Mutations in a minibinder designed against a bacterial DinB-like domain-containing protein

Target sequence: MDTAARKKLIEQYRDGYRVMSEALKGISERELDARLPGKWSVREIVHHLADSEIVAAVRLRRIVAEDRPGIRATDMGGYARRLFYDRPIEGSMELFRIVRSSTAEILDRMTDAEWSREGIQSDGGRFPAEKWLDIFARHAETHADQIRRTRAGGK

Starting 67-residue minibinder: MSLYEEVEEAIKELYEKTGDEFLLKLYEDLKSGKHLPEFEILVQLYMYYDSKRVKEIYEKAMEEINK

Structure prediction before any mutation:
Amino acid sequence: MDTAARKKLIEQYRDGYRVMSEALKGISERELDARLPGKWSVREIVHHLADSEIVAAVRLRRIVAEDRPGIRATDMGGYARRLFYDRPIEGSMELFRIVRSSTAEILDRMTDAEWSREGIQSDGGRFPAEKWLDIFARHAETHADQIRRTRAGGK
Amino acid sequence: MSLYEEVEEAIKELYEKTGDEFLLKLYEDLKSGKHLPEFEILVQLYMYYDSKRVKEIYEKAMEEINK
């Protein structure tokens, strides 16, 4: 990944709170609990995004600060089952905003030395910091699209 | 192939290769449909496993979202 591509992904990552806020604009309590058959409600998507962001933020910090840390699987399905995803969304939205803001400050300061640092995946593969960015720069937009589809009844 | 079918096949292939019990949890989530959607399962596979098949599925899925 070259420097221009990396900078574009960092900008996309930073823009994620705005993207999520737009997808949630004007949402009512009834719409928060709307769901396509067998799928997550909008409320559950928001809490998943926030919890996923916490986990992701810790992993980036470990990749940058530690020597080849293990990237251990987190049971995100279990989080959705056990962390009470029927809660109000405001706390999760604020958490998402602050965690991304803090993580973006780190991303802005990283040089080629930091970007080449890596974790070790579950199967022994390499997980460089750039792979982290590729995934999480796009994660909010994926869920914003999911929210819009859920609000629209699957259109 | 649908995203569901591609993710299902990827989980089976990775389990045959690794024996990793976490993949059984992802398989159960895929089958239930109500705990973790296919796309999130794909993100988990891409995050935790160095697999060309998973990478290709992920990149294809990202292109569809950008349409």

All structures and binding effects described here, however plausible, were computed rather than measured.

The first design, F39A, shortened binder Phe39, which lay against target Thr142. Under F39A, predicted affinity held about steady. Alanine made no lasting contact with the target, suggesting that the ring had contributed little. The starting design remained the baseline, the best so far and the parent of the next design.

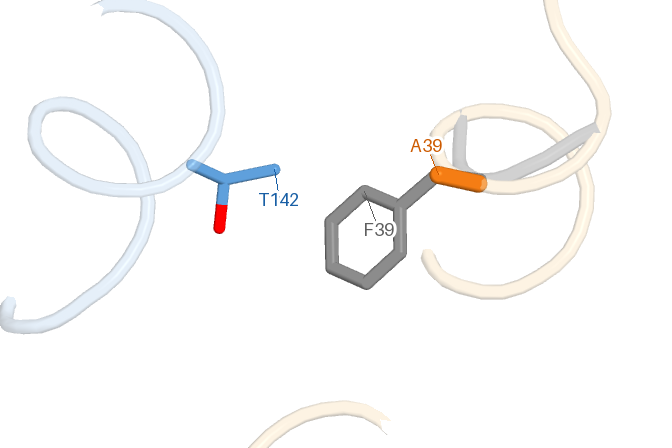
F39A beside target Thr142, with the old side chain gray, the new one orange and target residues blue. These views use one predicted model apiece and draw its polar contacts as dashes; the description keeps to bonds found in a majority of the models.

P37K/M47F replaced binder Pro37, which rested on target Trp40, and Met47, which touched target Phe127, Ile135 and Phe136 and made a backbone hydrogen bond to Gln121. Compared with the baseline, this binder showed a large loss of predicted affinity. No reliable binding mode emerged, so the responsibility of each mutation remained unclear.

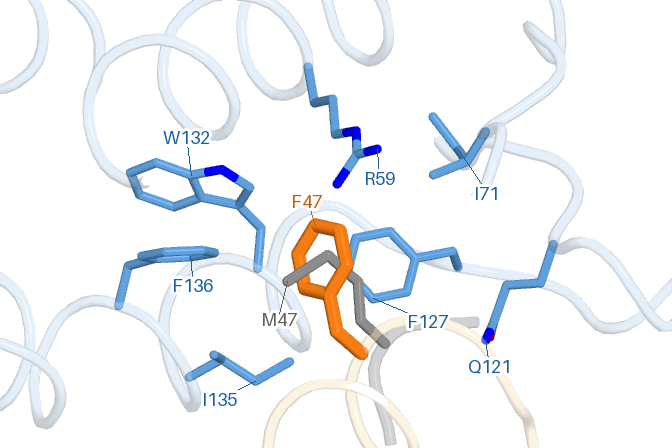
M47F near target Gln121, Phe127, Ile135 and Phe136.

D50P altered a binder loop residue that lay against target Gly125 and made a backbone hydrogen bond to Asp123. The mutation was predicted to impair binding severely. Proline only grazed target Gln121 and Lys131, and binder Tyr46 and Tyr48 lost contacts of their own. Proline lacks an amide hydrogen and restricts the backbone, which probably disturbed the loop's fit.

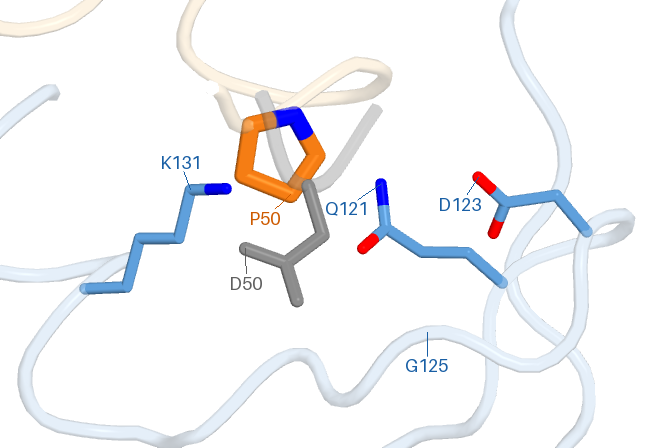
D50P among target Gln121, Asp123, Gly125 and Lys131.

F22M/M47N changed binder Phe22, which covered target Ala73, Thr74 and Asp75, along with Met47 in its hydrophobic site. With both in place, modelled binding was weaker than for the baseline. Met22 kept all three contacts. Asn47 hydrogen-bonded to target Arg59 and still touched Ile135, but left Phe127, Phe136 and Gln121. A short polar group plausibly suited this site poorly, although its effect was not isolated.

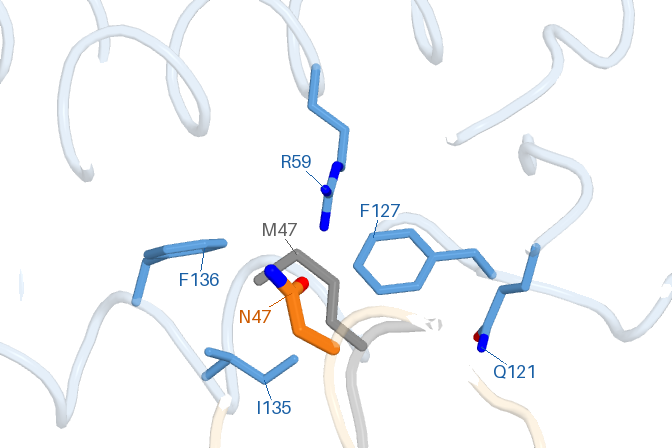
M47N near target Arg59, Phe127, Ile135 and Phe136.

E40N/Y46D replaced binder Glu40, which hydrogen-bonded to target His48, His139 and His143, and Tyr46, which leaned on target Lys131 and Ile135 and made backbone hydrogen bonds to Gln121 and Lys131. The prediction placed this design far below the baseline. Asp46 kept the backbone bonds and formed a salt bridge with Lys131, but Asn40 lost all three histidine bonds. The shorter, neutral amide at position 40 was the likelier cause.

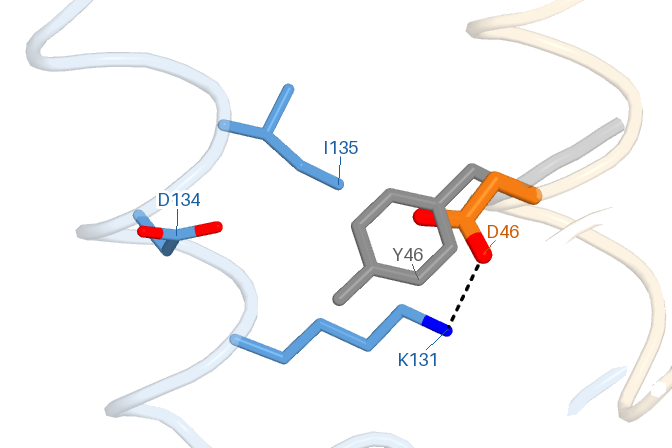
Y46D beside target Lys131, Asp134 and Ile135.

F22T removed the binder ring spanning target Ala73 to Asp75. Under this mutation, predicted affinity went down. Threonine reached only Ala73, and although binder Lys25 settled against Asp75, the smaller side chain apparently could not replace the ring's broad surface.

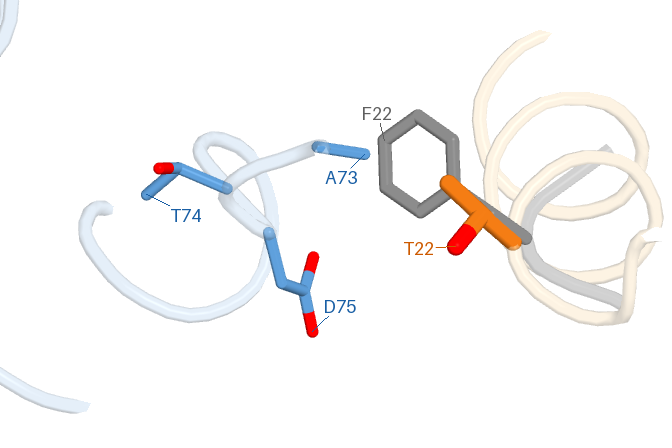
F22T beside target Ala73, Thr74 and Asp75.

F22K put a long, charged side chain in place of the same ring. Relative to the baseline, the binder lost predicted affinity. Lysine likewise touched only Ala73 and formed no salt bridge with target Asp75, again suggesting that coverage of this loop mattered.

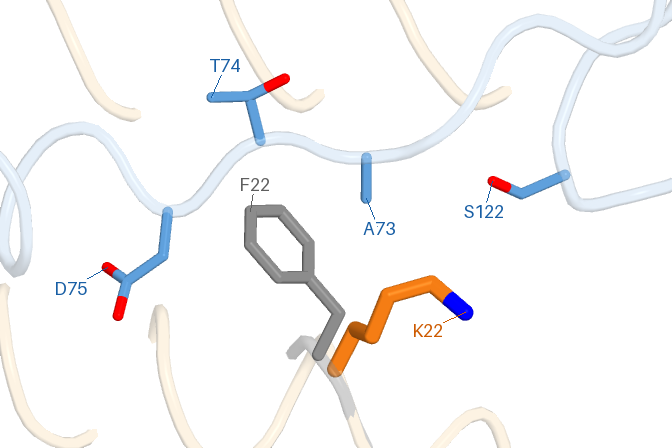
F22K near target Ala73, Thr74, Asp75 and Ser122.

F22L/D29E combined another replacement of that ring with a lengthening of binder Asp29, which paired with target Arg81 but lay near the like-charged Asp75. The pair was predicted to impair binding greatly. Glu29 kept the salt bridge and avoided Asp75, whereas Leu22 touched only Ala73, and binder Lys34 and Tyr46 each lost a backbone hydrogen bond. Reduced loop coverage probably contributed, but the contacts did not fully explain the size of the drop.

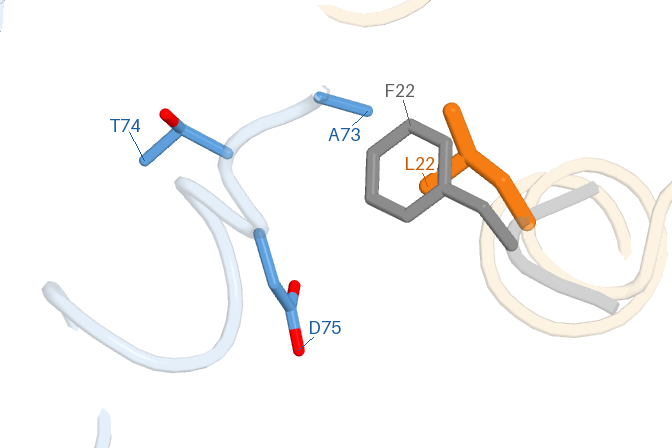
F22L beside target Ala73, Thr74 and Asp75.

Q44Y/M47K enlarged binder Gln44, which only brushed target Thr74 and Met76, and put a charge at Met47, beside target Phe127, Ile135 and Phe136. With these mutations, modelled binding was far weaker than for the baseline. The complex could not be modelled with confidence. Burying lysine among hydrophobic residues would be costly, though crowding by Tyr44 was also possible.

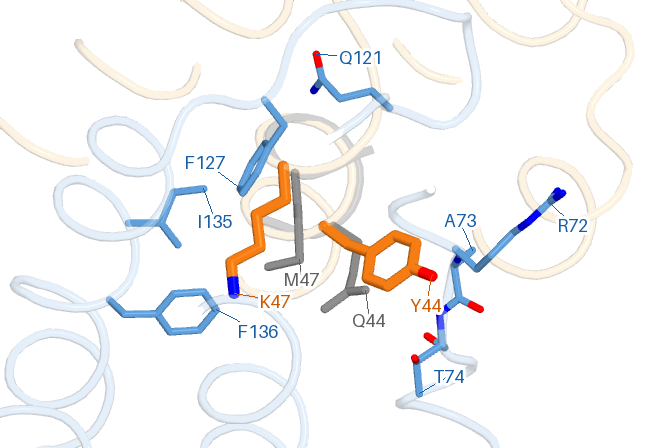
Q44Y/M47K laid onto the baseline's pose, near target Ala73, Thr74, Phe127, Ile135 and Phe136.

Y46S removed the binder ring resting on target Lys131 and Ile135. The calculation put this design about level with the baseline, which was retained. Serine lost that packing but preserved the backbone hydrogen bonds to Gln121 and Lys131. The ring therefore seemed dispensable, strengthening the suspicion that E40N had driven the loss in E40N/Y46D.

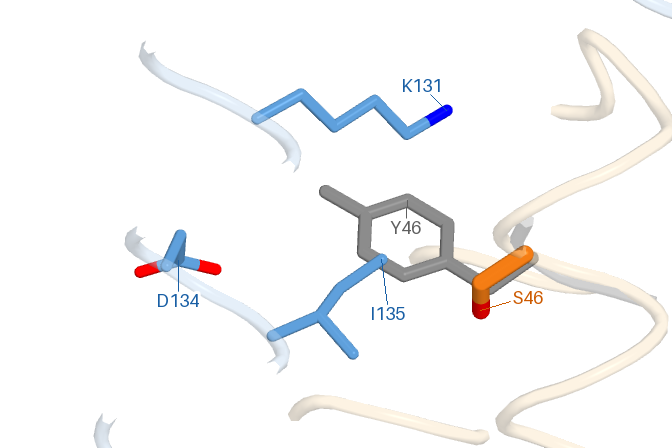
Y46S beside target Lys131, Asp134 and Ile135.

E40R/Y46H reversed the charge of binder Glu40, partner of the three target histidines, and exchanged the Tyr46 ring on target Lys131 and Ile135 for a smaller one. Under these mutations, predicted affinity fell sharply. His46 kept its packing but lost the bond to Gln121. Arg40 hydrogen-bonded to target His143 and Gln146, abandoning His48 and His139. A long cation was probably a poor substitute for a carboxylate in this cluster.

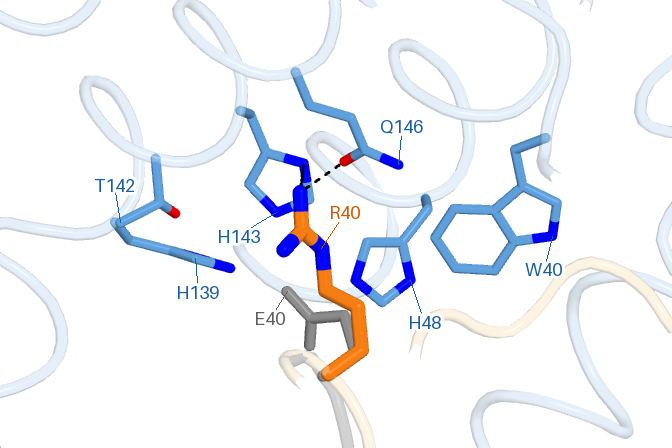
E40R among target Trp40, His48, His139, His143 and Gln146.

K34R/M47I changed binder Lys34, which made a backbone hydrogen bond to target Trp40, and Met47, which lay against target Phe127, Ile135 and Phe136. Compared with the baseline, this binder gained predicted affinity, and it became the new baseline. Arg34 kept the bond and added contact with target Gly38, despite approaching the like-charged Arg35. Ile47 retained Phe127, Phe136 and the backbone bond to Gln121. Its compact, less flexible side chain may have fitted well, but either mutation could have supplied the gain.

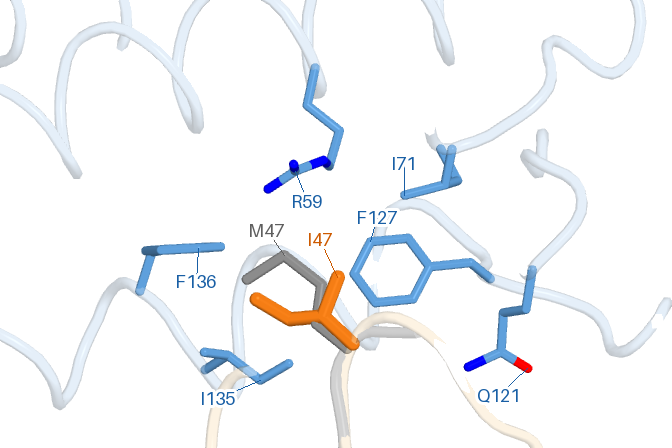
M47I near target Gln121, Phe127, Ile135 and Phe136.

Y48Q replaced binder Tyr48, which lay along target Ile71, Arg72 and Ala73 and hydrogen-bonded to Arg59 and the backbones of Thr74 and Ser122. The mutation was predicted to improve binding and was carried forward. Glutamine gave up Arg59, Ile71 and Thr74, but hydrogen-bonded to the Ala73 backbone and engaged Ser122 more extensively. Binder Gln44 now bonded to the Thr74 backbone. The slimmer side chain may have let both glutamines settle against this target loop.

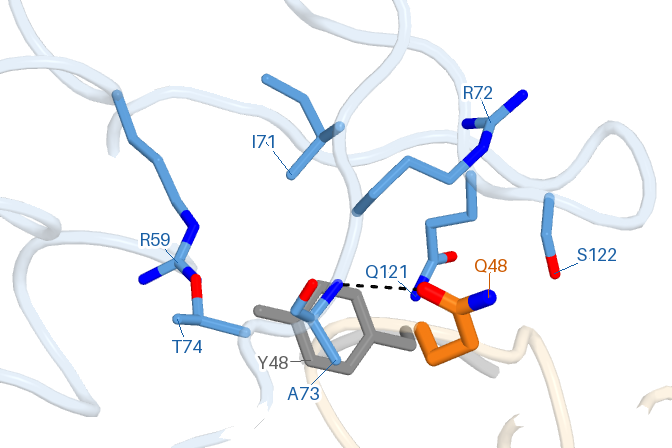
Y48Q among target Arg59, Arg72, Ala73, Thr74 and Ser122.

V43I/Y46R extended binder Val43, which scarcely reached target Ile135, and replaced Tyr46, which rested on target Lys131 and Ile135. With both in place, modelled binding was stronger than for the baseline, and both were kept. Ile43 packed against Ile135 and His139. Arg46 preserved the backbone bonds and formed a salt bridge with target Asp134, although it lay near Arg138. Fuller packing and the new charge pair were both plausible contributors.

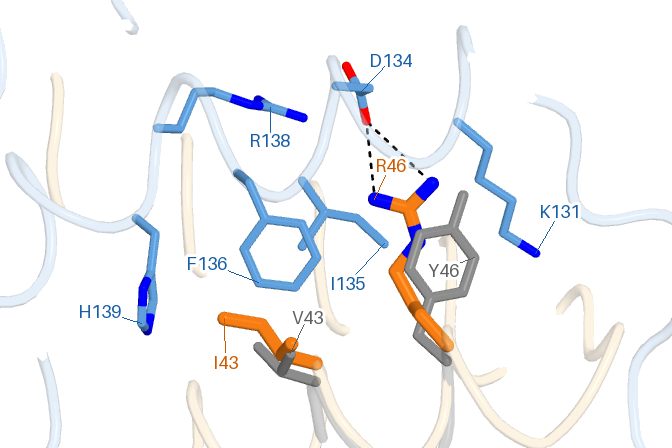
V43I/Y46R near target Lys131, Asp134, Ile135, Arg138 and His139.

E40Y exchanged the binder carboxylate bonded to target His48, His139 and His143 for an aromatic ring. The prediction ranked it far below the baseline. Tyrosine touched target Trp40 and His48 and hydrogen-bonded to His143 and Gln146, but the bonds to His48 and His139 disappeared. This mutation isolated position 40, and it suggested that added packing could not replace glutamate's three-way bonding.

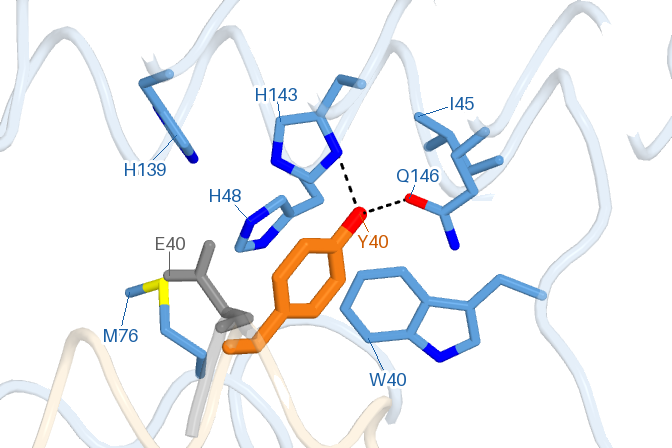
E40Y among target Trp40, His48, His139, His143 and Gln146.

D20Y/F39N changed binder Asp20, which had no persistent target contact, and Phe39, which by now touched target Thr142, His143 and Gln146. Under this pair, predicted affinity declined. Tyr20 lay against target Ser122 and bonded to its backbone, while Asn39 retained only Thr142, and binder Gln44 lost its bond to Thr74. Since alanine had been tolerated at position 39, either that ring had grown more important or Tyr20 disturbed the neighbouring contacts.

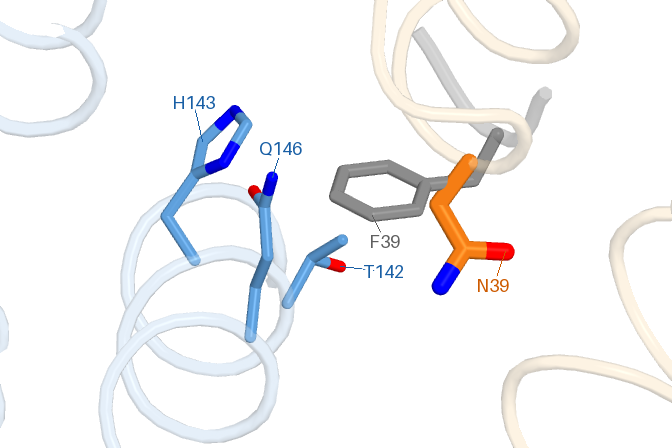
F39N beside target Thr142, His143 and Gln146.

G33Y/H35D altered binder Gly33, which skimmed target Gly38 and Lys39, and His35, which hydrogen-bonded to both and rested on Lys39. Against the baseline, this binder showed a loss of predicted affinity. Tyr33 only grazed target Ala73, and Asp35 paired with target Arg81 as binder Asp29 lost that salt bridge. The binder loop appeared to have rearranged, surrendering hydrogen bonds for a mere exchange of charge partners.

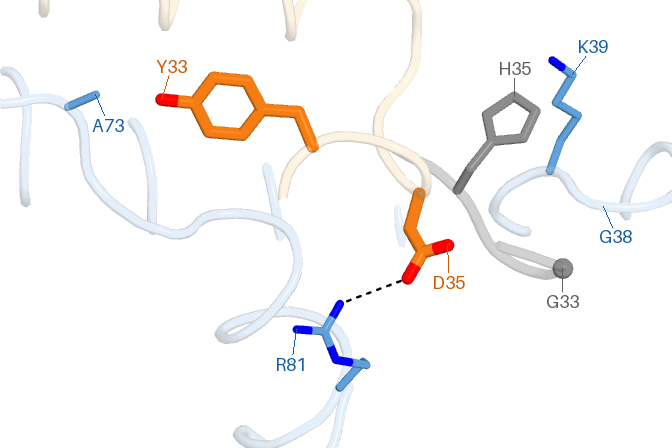
G33Y/H35D near target Gly38, Lys39, Ala73 and Arg81.

K25A/L36S shortened binder Lys25, by now only marginally in contact with target Asp75, and Leu36, which packed against target Trp40 and Met76. The pair was predicted to make little difference to binding and was not kept. Ala25 touched Asp75, while Ser36 retained Trp40 and traded Met76 for a hydrogen bond to the Gly77 backbone. Gains and losses presumably balanced.

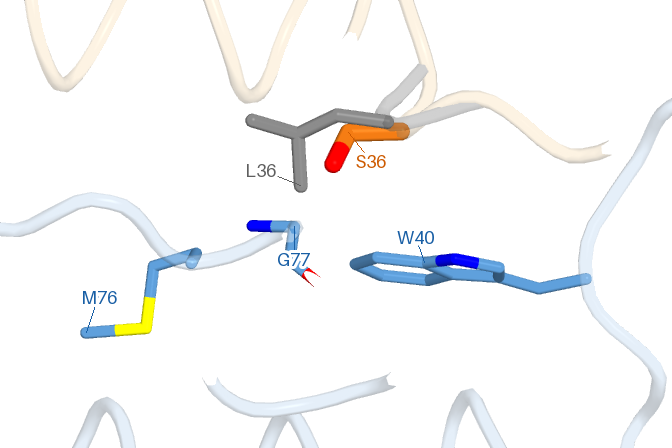
L36S beside target Trp40, Met76 and Gly77.

The best design overall carried K34R/V43I/Y46R/M47I/Y48Q. Its interface was modelled with confidence, and its predicted binding was far stronger than that of the starting design.

Final minibinder: MSLYEEVEEAIKELYEKTGDEFLLKLYEDLKSGRHLPEFEILIQLRIQYDSKRVKEIYEKAMEEINK

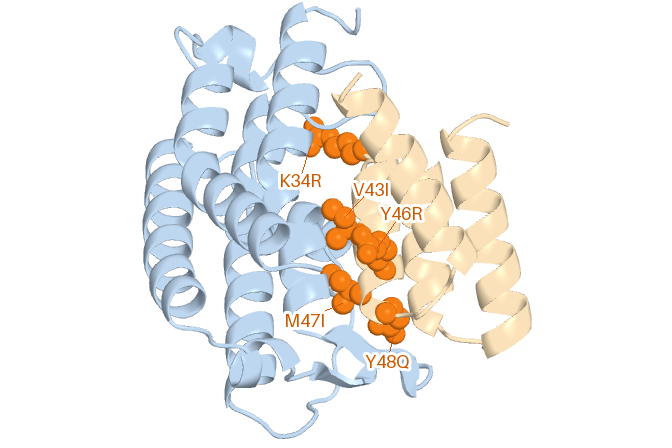
The final complex, with the target pale blue, the binder pale orange and side chains that differ from the start as orange spheres.

The predictions favored an interface built on the binder's third helix and its flanking loops. Position 40 called for glutamate facing target His48, His139 and His143, as every design with asparagine, arginine or tyrosine there fared far worse. Position 47 appeared to suit an aliphatic residue such as isoleucine against target Phe127 and Phe136; phenylalanine, asparagine and lysine occurred only in poorer designs, though always with a second mutation. Glutamine was preferred to tyrosine at position 48, bonding to the target backbone at Ala73 and Ser122, and phenylalanine was best retained at position 22, over target Ala73 and Thr74.

As parts of paired mutations, the predictions also favored Ile43 against target Ile135, Arg46 beside target Asp134, and Arg34 near target Arg35 and Glu44. Positions 25, 36, 39 and 46 tolerated small side chains in the backgrounds tested. The changes to avoid were loss of the Glu40 carboxylate, threonine or lysine at position 22, proline at position 50 and, less certainly, polar residues at position 47 or remodelling of the loop at Gly33 and His35.